# Side chains at the interface of a minibinder and a PorT family protein

The target was a PorT family protein from Bacteroidota.

Target sequence: MKTYILTLAFGLILSMAHAQQADNEVRTIFGSKQDRSNGGYGAIMVNYSEIMNRDAIVVGGRGAWVVDHNFGLGLGGYGFMTDPQMDDVKGEEYQINGGYGGLILEPIVGAKKPVHLSFPILIGAGGVAYNKHWQEYEPDYEYDYETYEDSDAFFVVEPGVEVEFNMLKFFRLGLSVSYRYTSDISLSYKDDTIGAPTPNVIGSPDMLRGFNYGIVMKFGKF

Starting binder sequence: NEEEEKEEERRRSRAMIEILEEALEEVQEIRRELGPRATYVQDQMLLALIAMLETAIEIIEAQL

All structures and binding effects described here were computed, and none has been tested by experiment.

## The two binder helices

The first mutant changed binder leucine 20 to arginine and isoleucine 30 to tyrosine, both in the first helix. Leu20 had grazed target Met167 and Leu173, while Ile30 had no lasting contact. The prediction was a regression from the starting design, which remained the current lead. The binder shifted, placing Arg20 against target Phe171 and losing the hydrogen bond from its Thr39 to target Asp83. Tyr30 found no partner, so a charge among nonpolar side chains was the likelier cause.

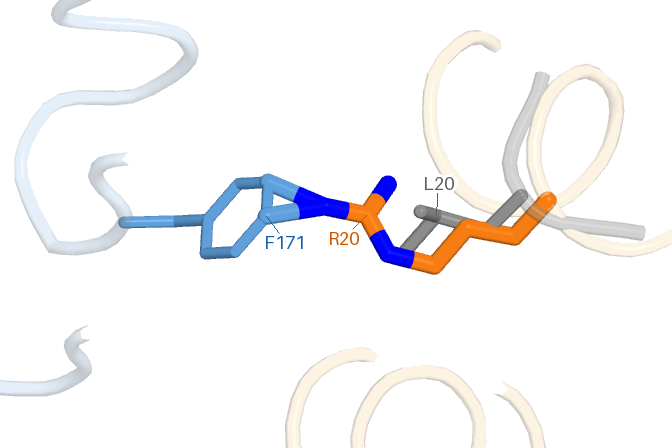
Leucine 20 to arginine near target Phe171, with the old binder laid onto the new pose, the old side chain gray, the new one orange and the target blue. The close-ups each come from a single predicted structure, whose polar contacts are dashed; the text goes by what most predictions agree on, which may be fewer bonds.

The next mutant changed binder glutamate 26 to leucine and glutamate 33 to glutamine, first-helix positions without steady target contacts. Following these substitutions, the binder was predicted to bind about as strongly as before, and neither was kept. The new side chains also stayed out of the interface, which probably explained the indifference.

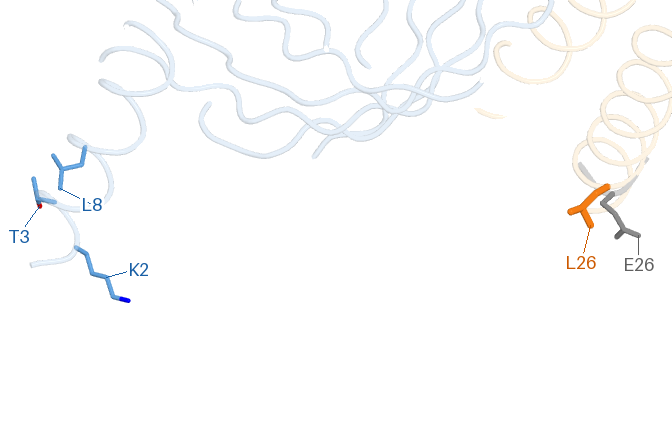
Glutamate 26 to leucine, shown with target Lys2, Thr3 and Leu8.

Binder glutamate 26 to aspartate was then combined with leucine 49 to tyrosine and alanine 56 to glutamate. In the second helix, Leu49 had brushed target Ile215 and Ala56 had rested on target Phe171. Predicted affinity fell far below that of the current lead. No reliable pose emerged, but a carboxylate beside an aromatic ring, or the bulk of tyrosine, could have been responsible.

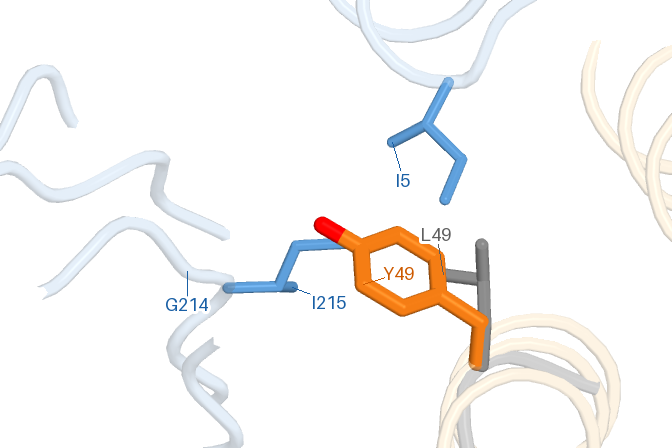
Leucine 49 to tyrosine, overlaid on the earlier pose with target Ile5, Gly214 and Ile215.

Another mutant changed binder glutamate 8 to lysine, isoleucine 30 to proline and methionine 45 to isoleucine. Only Met45 had engaged the target, lying across its strand residues Val46, Asn47, Tyr48 and Ile57. Computed affinity held roughly steady, and the current lead was retained. Ile45 still reached target Tyr48 and Ile57, suggesting that a shorter hydrophobic side chain sufficed.

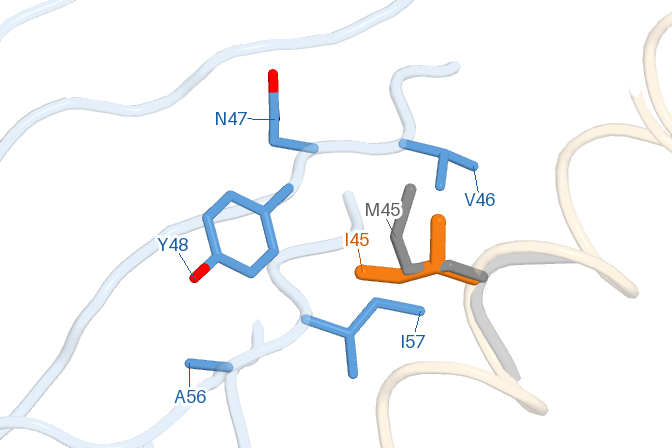
Methionine 45 to isoleucine beside target Val46, Asn47, Tyr48 and Ile57.

## Along the second helix

Binder methionine 45 to glutamine, methionine 52 to glutamine and glutamine 63 to lysine came together. Met45 had covered the target strands around Tyr48, Met52 had touched target Val46, Ile215, Val216 and Met217, and Gln63 had met target Leu168 and Phe170. After these substitutions, the model showed a large loss in affinity relative to the current lead. The binder could not be placed with confidence. Glutamine resembles methionine in size, but its amide needs hydrogen bonds that this largely nonpolar surface probably could not supply.

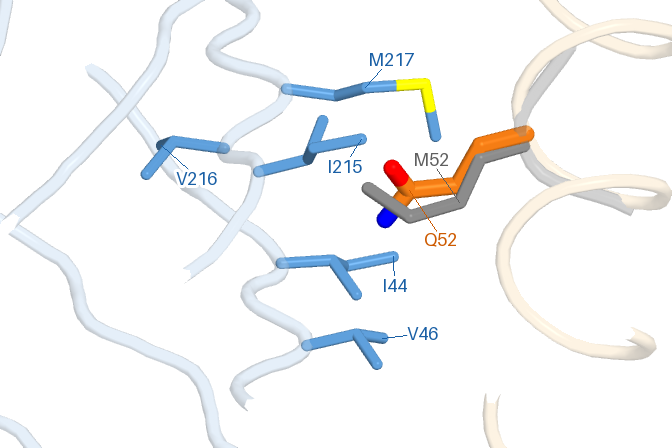
Methionine 52 to glutamine, overlaid on the earlier pose with target Ile44, Val46, Ile215 and Met217.

The next pair was binder valine 41 to methionine and isoleucine 59 to valine. Val41 had nestled against target Asp55, Ala56, Ile57, Thr82 and Asp83, with a backbone hydrogen bond to Asp83. Ile59 had contacted target Phe170, Phe171 and Phe219. This mutant was a severe predicted regression from the current lead, with no dependable pose. Packing may have suffered at either end of the helix, and the two effects could not be separated.

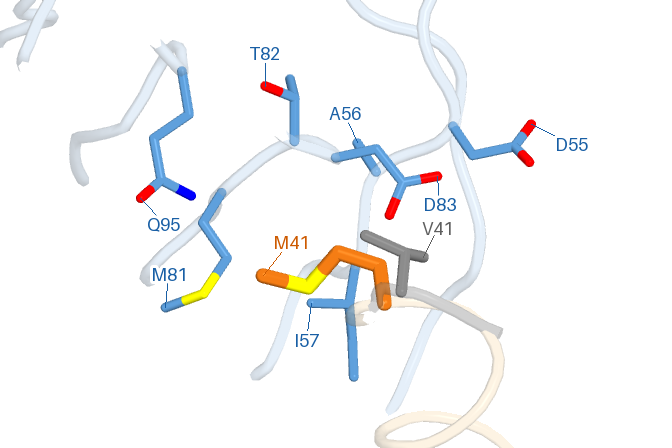
Valine 41 to methionine, overlaid on the earlier pose with target Asp55, Ala56, Ile57, Thr82 and Asp83.

Binder leucine 49 to glutamine was paired with glutamine 63 to asparagine. Leu49 had only skimmed target Ile215, whereas Gln63 had leaned on target Leu168 and Phe170. Following these substitutions, the binder was predicted to bind more strongly, and it became the current lead. Both new residues kept their predecessors' partners, so the contacts did not explain the gain.

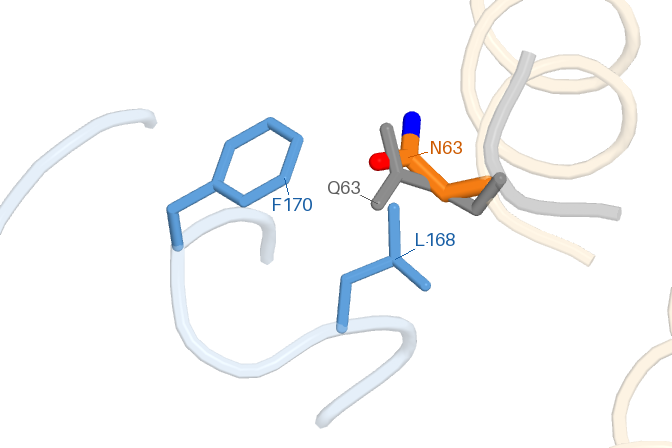
Glutamine 63 to asparagine beside target Leu168 and Phe170.

On this background, binder alanine 48 to aspartate accompanied methionine 52 to glutamate. Both old residues had touched target Val46, and Met52 also reached target Ile215, Val216 and Met217. Modelled affinity fell steeply relative to the current lead, and no convincing complex formed. Two carboxylates one helical turn apart would probably have had to shed water against a surface with no compensating charge.

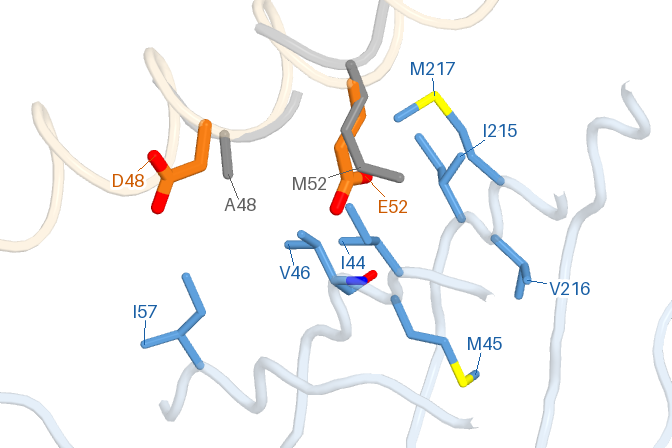
Methionine 52 to glutamate and alanine 48 to aspartate, overlaid on the earlier pose with target Val46, Ile57, Ile215 and Met217.

The following mutant changed binder alanine 56 to serine and isoleucine 59 to alanine. Both had contacted target Phe171, with Ile59 extending to target Phe170 and Phe219. Predicted affinity declined sharply, and the pair was dropped. The pose was uncertain, but adding a hydroxyl and removing three carbons plausibly left these rings with too little nonpolar cover.

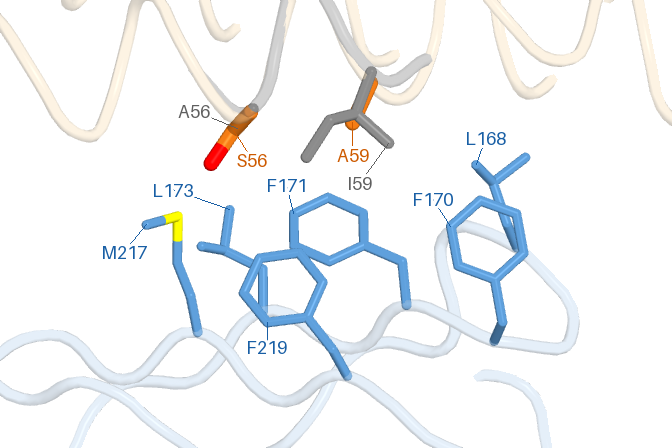
Isoleucine 59 to alanine and alanine 56 to serine, overlaid on the earlier pose with target Phe170, Phe171 and Phe219.

## The target's aromatic patch and Asp83 loop

Binder leucine 20 to phenylalanine was combined with tyrosine 40 to phenylalanine. Leu20 had lightly touched target Met167 and Leu173. In the current lead, Tyr40 lay on target Met81 and made a backbone hydrogen bond to target Asp83. After these substitutions, the model showed a large gain in affinity, and this mutant became the current lead.

The binder shifted, seating Phe20 on target Phe171 and Met217. Phe40 kept the backbone bond and touched target Met81, Pro84 and His133, as tyrosine had in the starting design. Binder Met16, Gln44 and Met52 picked up target Phe171, Ile57 and Ile44, respectively, while binder Thr39 lost its hold on target Asp83 and binder Val41 left target Ile57. Fuller hydrophobic packing at position 20 was a plausible reason for the gain, although neither substitution was tested alone.

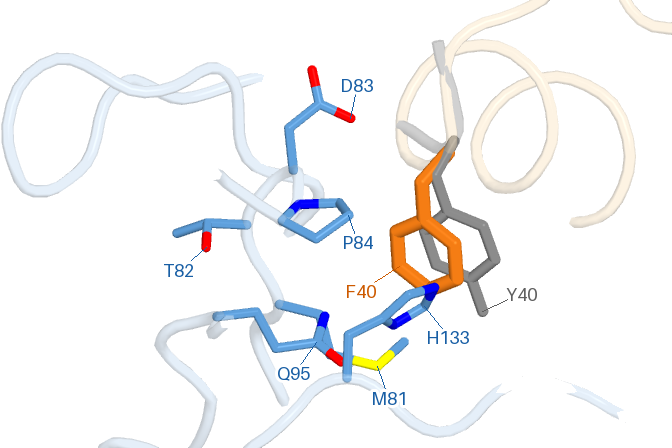
Tyrosine 40 to phenylalanine among target Met81, Asp83, Pro84 and His133.

Next came binder valine 41 to phenylalanine and isoleucine 59 to phenylalanine. Val41 now touched target Asp55, Ala56, Thr82 and Asp83, and Ile59 touched target Phe219. The prediction was essentially no change from the current lead, which stayed in place. Phe41 kept the backbone bond and traded target Thr82 for Tyr48 and Ile57, while Phe59 added target Phe170. Binder Met45, however, lost target Val46 and Asn47, perhaps cancelling any benefit.

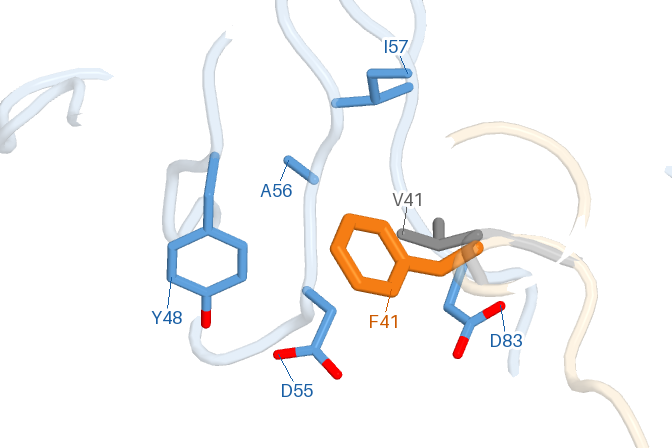
Valine 41 to phenylalanine near target Tyr48, Asp55, Ile57 and Asp83, with the old binder laid onto the new pose.

Binder phenylalanine 20 to lysine was paired with isoleucine 59 to valine. Phe20 had lain on target Phe171 and Met217, and Ile59 on target Phe219. Following these substitutions, the binder was expected to bind far more weakly than the current lead. In a shifted pose, Lys20 merely grazed target Met167 and Leu173, though Val59 reached target Phe170, Phe171 and Phe219. Losing the ring was a likely cause, but valine 59 had now appeared in two heavy losses and could have contributed.

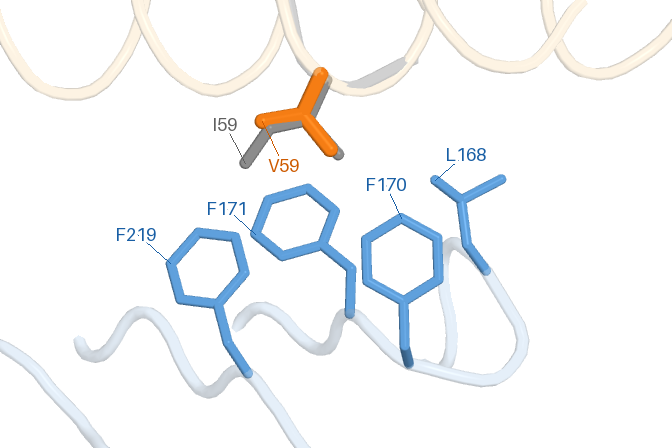
Isoleucine 59 to valine near target Phe170, Phe171 and Phe219, with the old binder laid onto the new pose.

Another mutant changed binder threonine 39 to asparagine and methionine 52 to phenylalanine. Thr39, in the loop between the helices, had scarcely reached target Asp83, while Met52 had spanned target Ile44, Met45, Val46, Ile215 and Met217. Computed affinity fell far below that of the current lead. Asn39 gained a hydrogen bond to target Asp55, but the binder moved, and Phe52 left the target strand bearing Val46 while adding target Leu173 and Val216. Binder Phe20 slid from target Phe171 and Met217 to Met167 and Leu173. A rigid ring apparently could not fit where flexible methionine had.

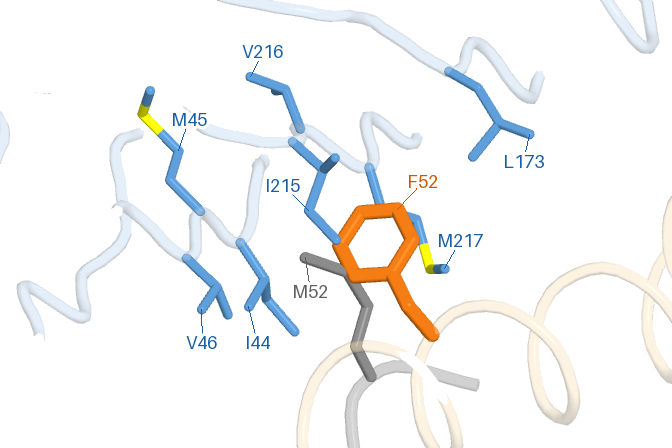
Methionine 52 to phenylalanine with target Ile44, Val46, Leu173, Ile215 and Met217.

Binder threonine 39 to histidine was then joined by valine 41 to arginine. Both old residues had adjoined target Asp83, and Val41 also contacted target Asp55, Ala56 and Thr82. Predicted affinity declined greatly from that of the current lead, leaving no trustworthy pose. Despite the nearby aspartates, arginine may have been too long or too costly to bury, and histidine's share was unknown.

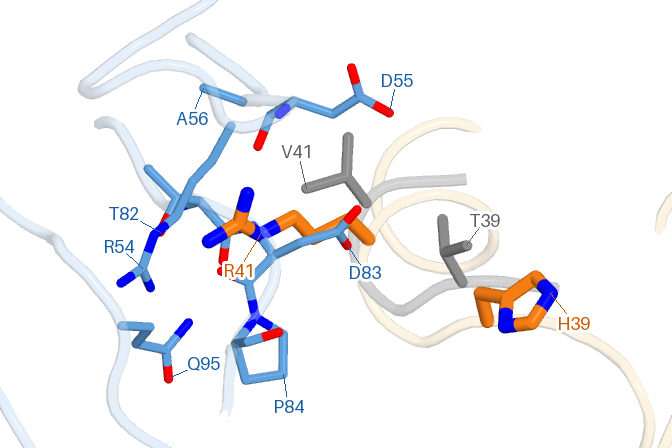
Valine 41 to arginine and threonine 39 to histidine, overlaid on the earlier pose with target Arg54, Asp55, Thr82 and Asp83.

## Around the target's Phe170 loop

One mutant combined binder serine 13 to threonine, phenylalanine 20 to tyrosine and methionine 52 to glutamine. Ser13 had brushed target Leu168 and Phe170, Phe20 had covered target Phe171 and Met217, and Met52 had bridged the target strands bearing Val46 and Met217. After these substitutions, the model showed a large loss in affinity relative to the current lead and gave no clear placement. Polar groups at two hydrophobic contacts were the probable burden, consistent with the earlier glutamine at position 52.

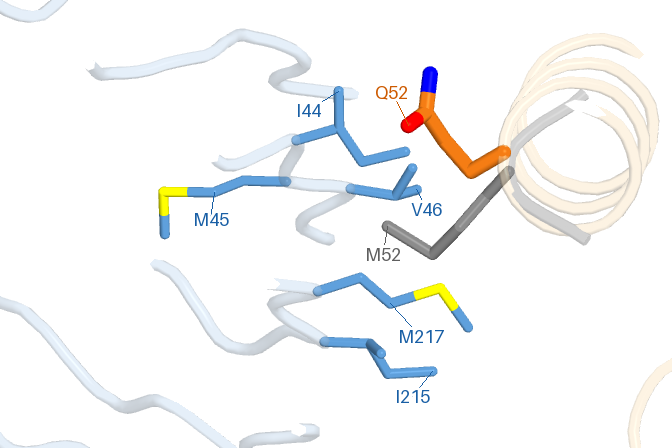
Methionine 52 to glutamine, overlaid on the earlier pose with target Ile44, Met45, Val46, Ile215 and Met217.

Binder phenylalanine 20 to asparagine accompanied asparagine 63 to aspartate. The former residue had rested on target Phe171 and Met217, the latter on target Phe170. The predicted result was a major regression from the current lead, with the pose unresolved. Removing the ring probably cost hydrophobic packing, and a charge beside target Phe170 may have added to the penalty.

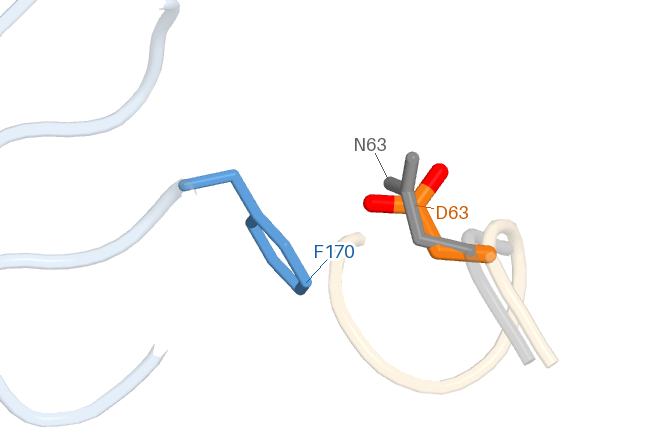
Asparagine 63 to aspartate, overlaid on the earlier pose with target Phe170.

Binder serine 13 to alanine and methionine 16 to isoleucine were combined with glutamine 49 to leucine, a reversion. Ser13 had skimmed target Leu168 and Phe170, Met16 had contacted target Met167 and Phe171, and Gln49 had no persistent partner. Following these substitutions, the binder was predicted to bind more strongly, and it became the current lead. Ala13, Ile16 and binder Glu9 all settled against target Leu168. Ile16 also retained target Met167, while Leu49 just reached target Ile215. Closer packing around target Leu168, perhaps aided by alanine's preference for helices, offered an explanation, though no substitution was isolated.

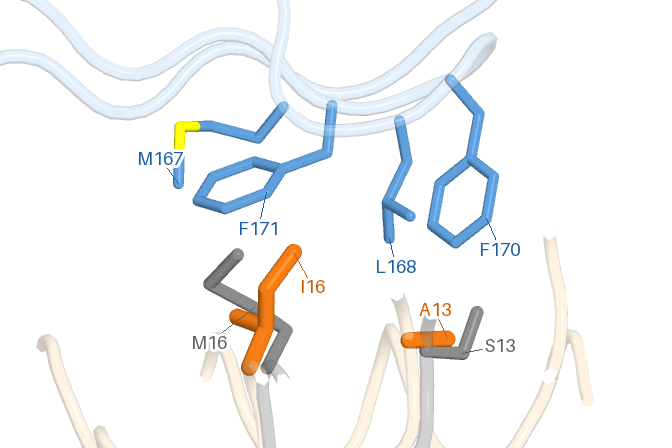
Methionine 16 to isoleucine and serine 13 to alanine beside target Met167, Leu168, Phe170 and Phe171.

## The interface as a whole

This mutant was the best design overall, with a confidently modelled interface and far better predicted binding than the start. It carried serine 13 to alanine, methionine 16 to isoleucine, leucine 20 to phenylalanine, tyrosine 40 to phenylalanine and glutamine 63 to asparagine.

Final binder sequence: NEEEEKEEERRRARAIIEIFEEALEEVQEIRRELGPRATFVQDQMLLALIAMLETAIEIIEANL

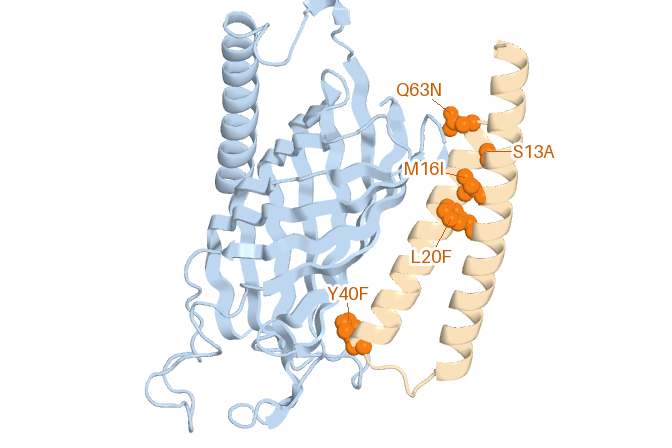
The final complex, with the target pale blue, the binder pale orange and side chains that differ from the start as orange spheres.

The predictions favored a continuous nonpolar face across the target's strands. At its center were flexible methionine at binder position 52, small alanine at 48, and methionine or isoleucine at 45. At one end, binder Phe40 and Val41 combined packing with backbone hydrogen bonds to target Asp83. At the other, binder Phe20, Ala56, Ile59 and Ile60 covered the target's aromatic patch, with neutral Asn63 at the rim, and binder Ala13 and Ile16 met target Leu168. Phenylalanines at binder positions 41 and 59 were tolerated together but brought no predicted gain.

The predictions disfavored mutants with polar or charged side chains at binder positions 20, 41, 45, 48, 52 or 56, a charge at 63, a ring at 52, or a smaller residue at 59. Because these substitutions always came with others, the overall preference for a close-fitting, uncharged face was better supported than the rule for any single position.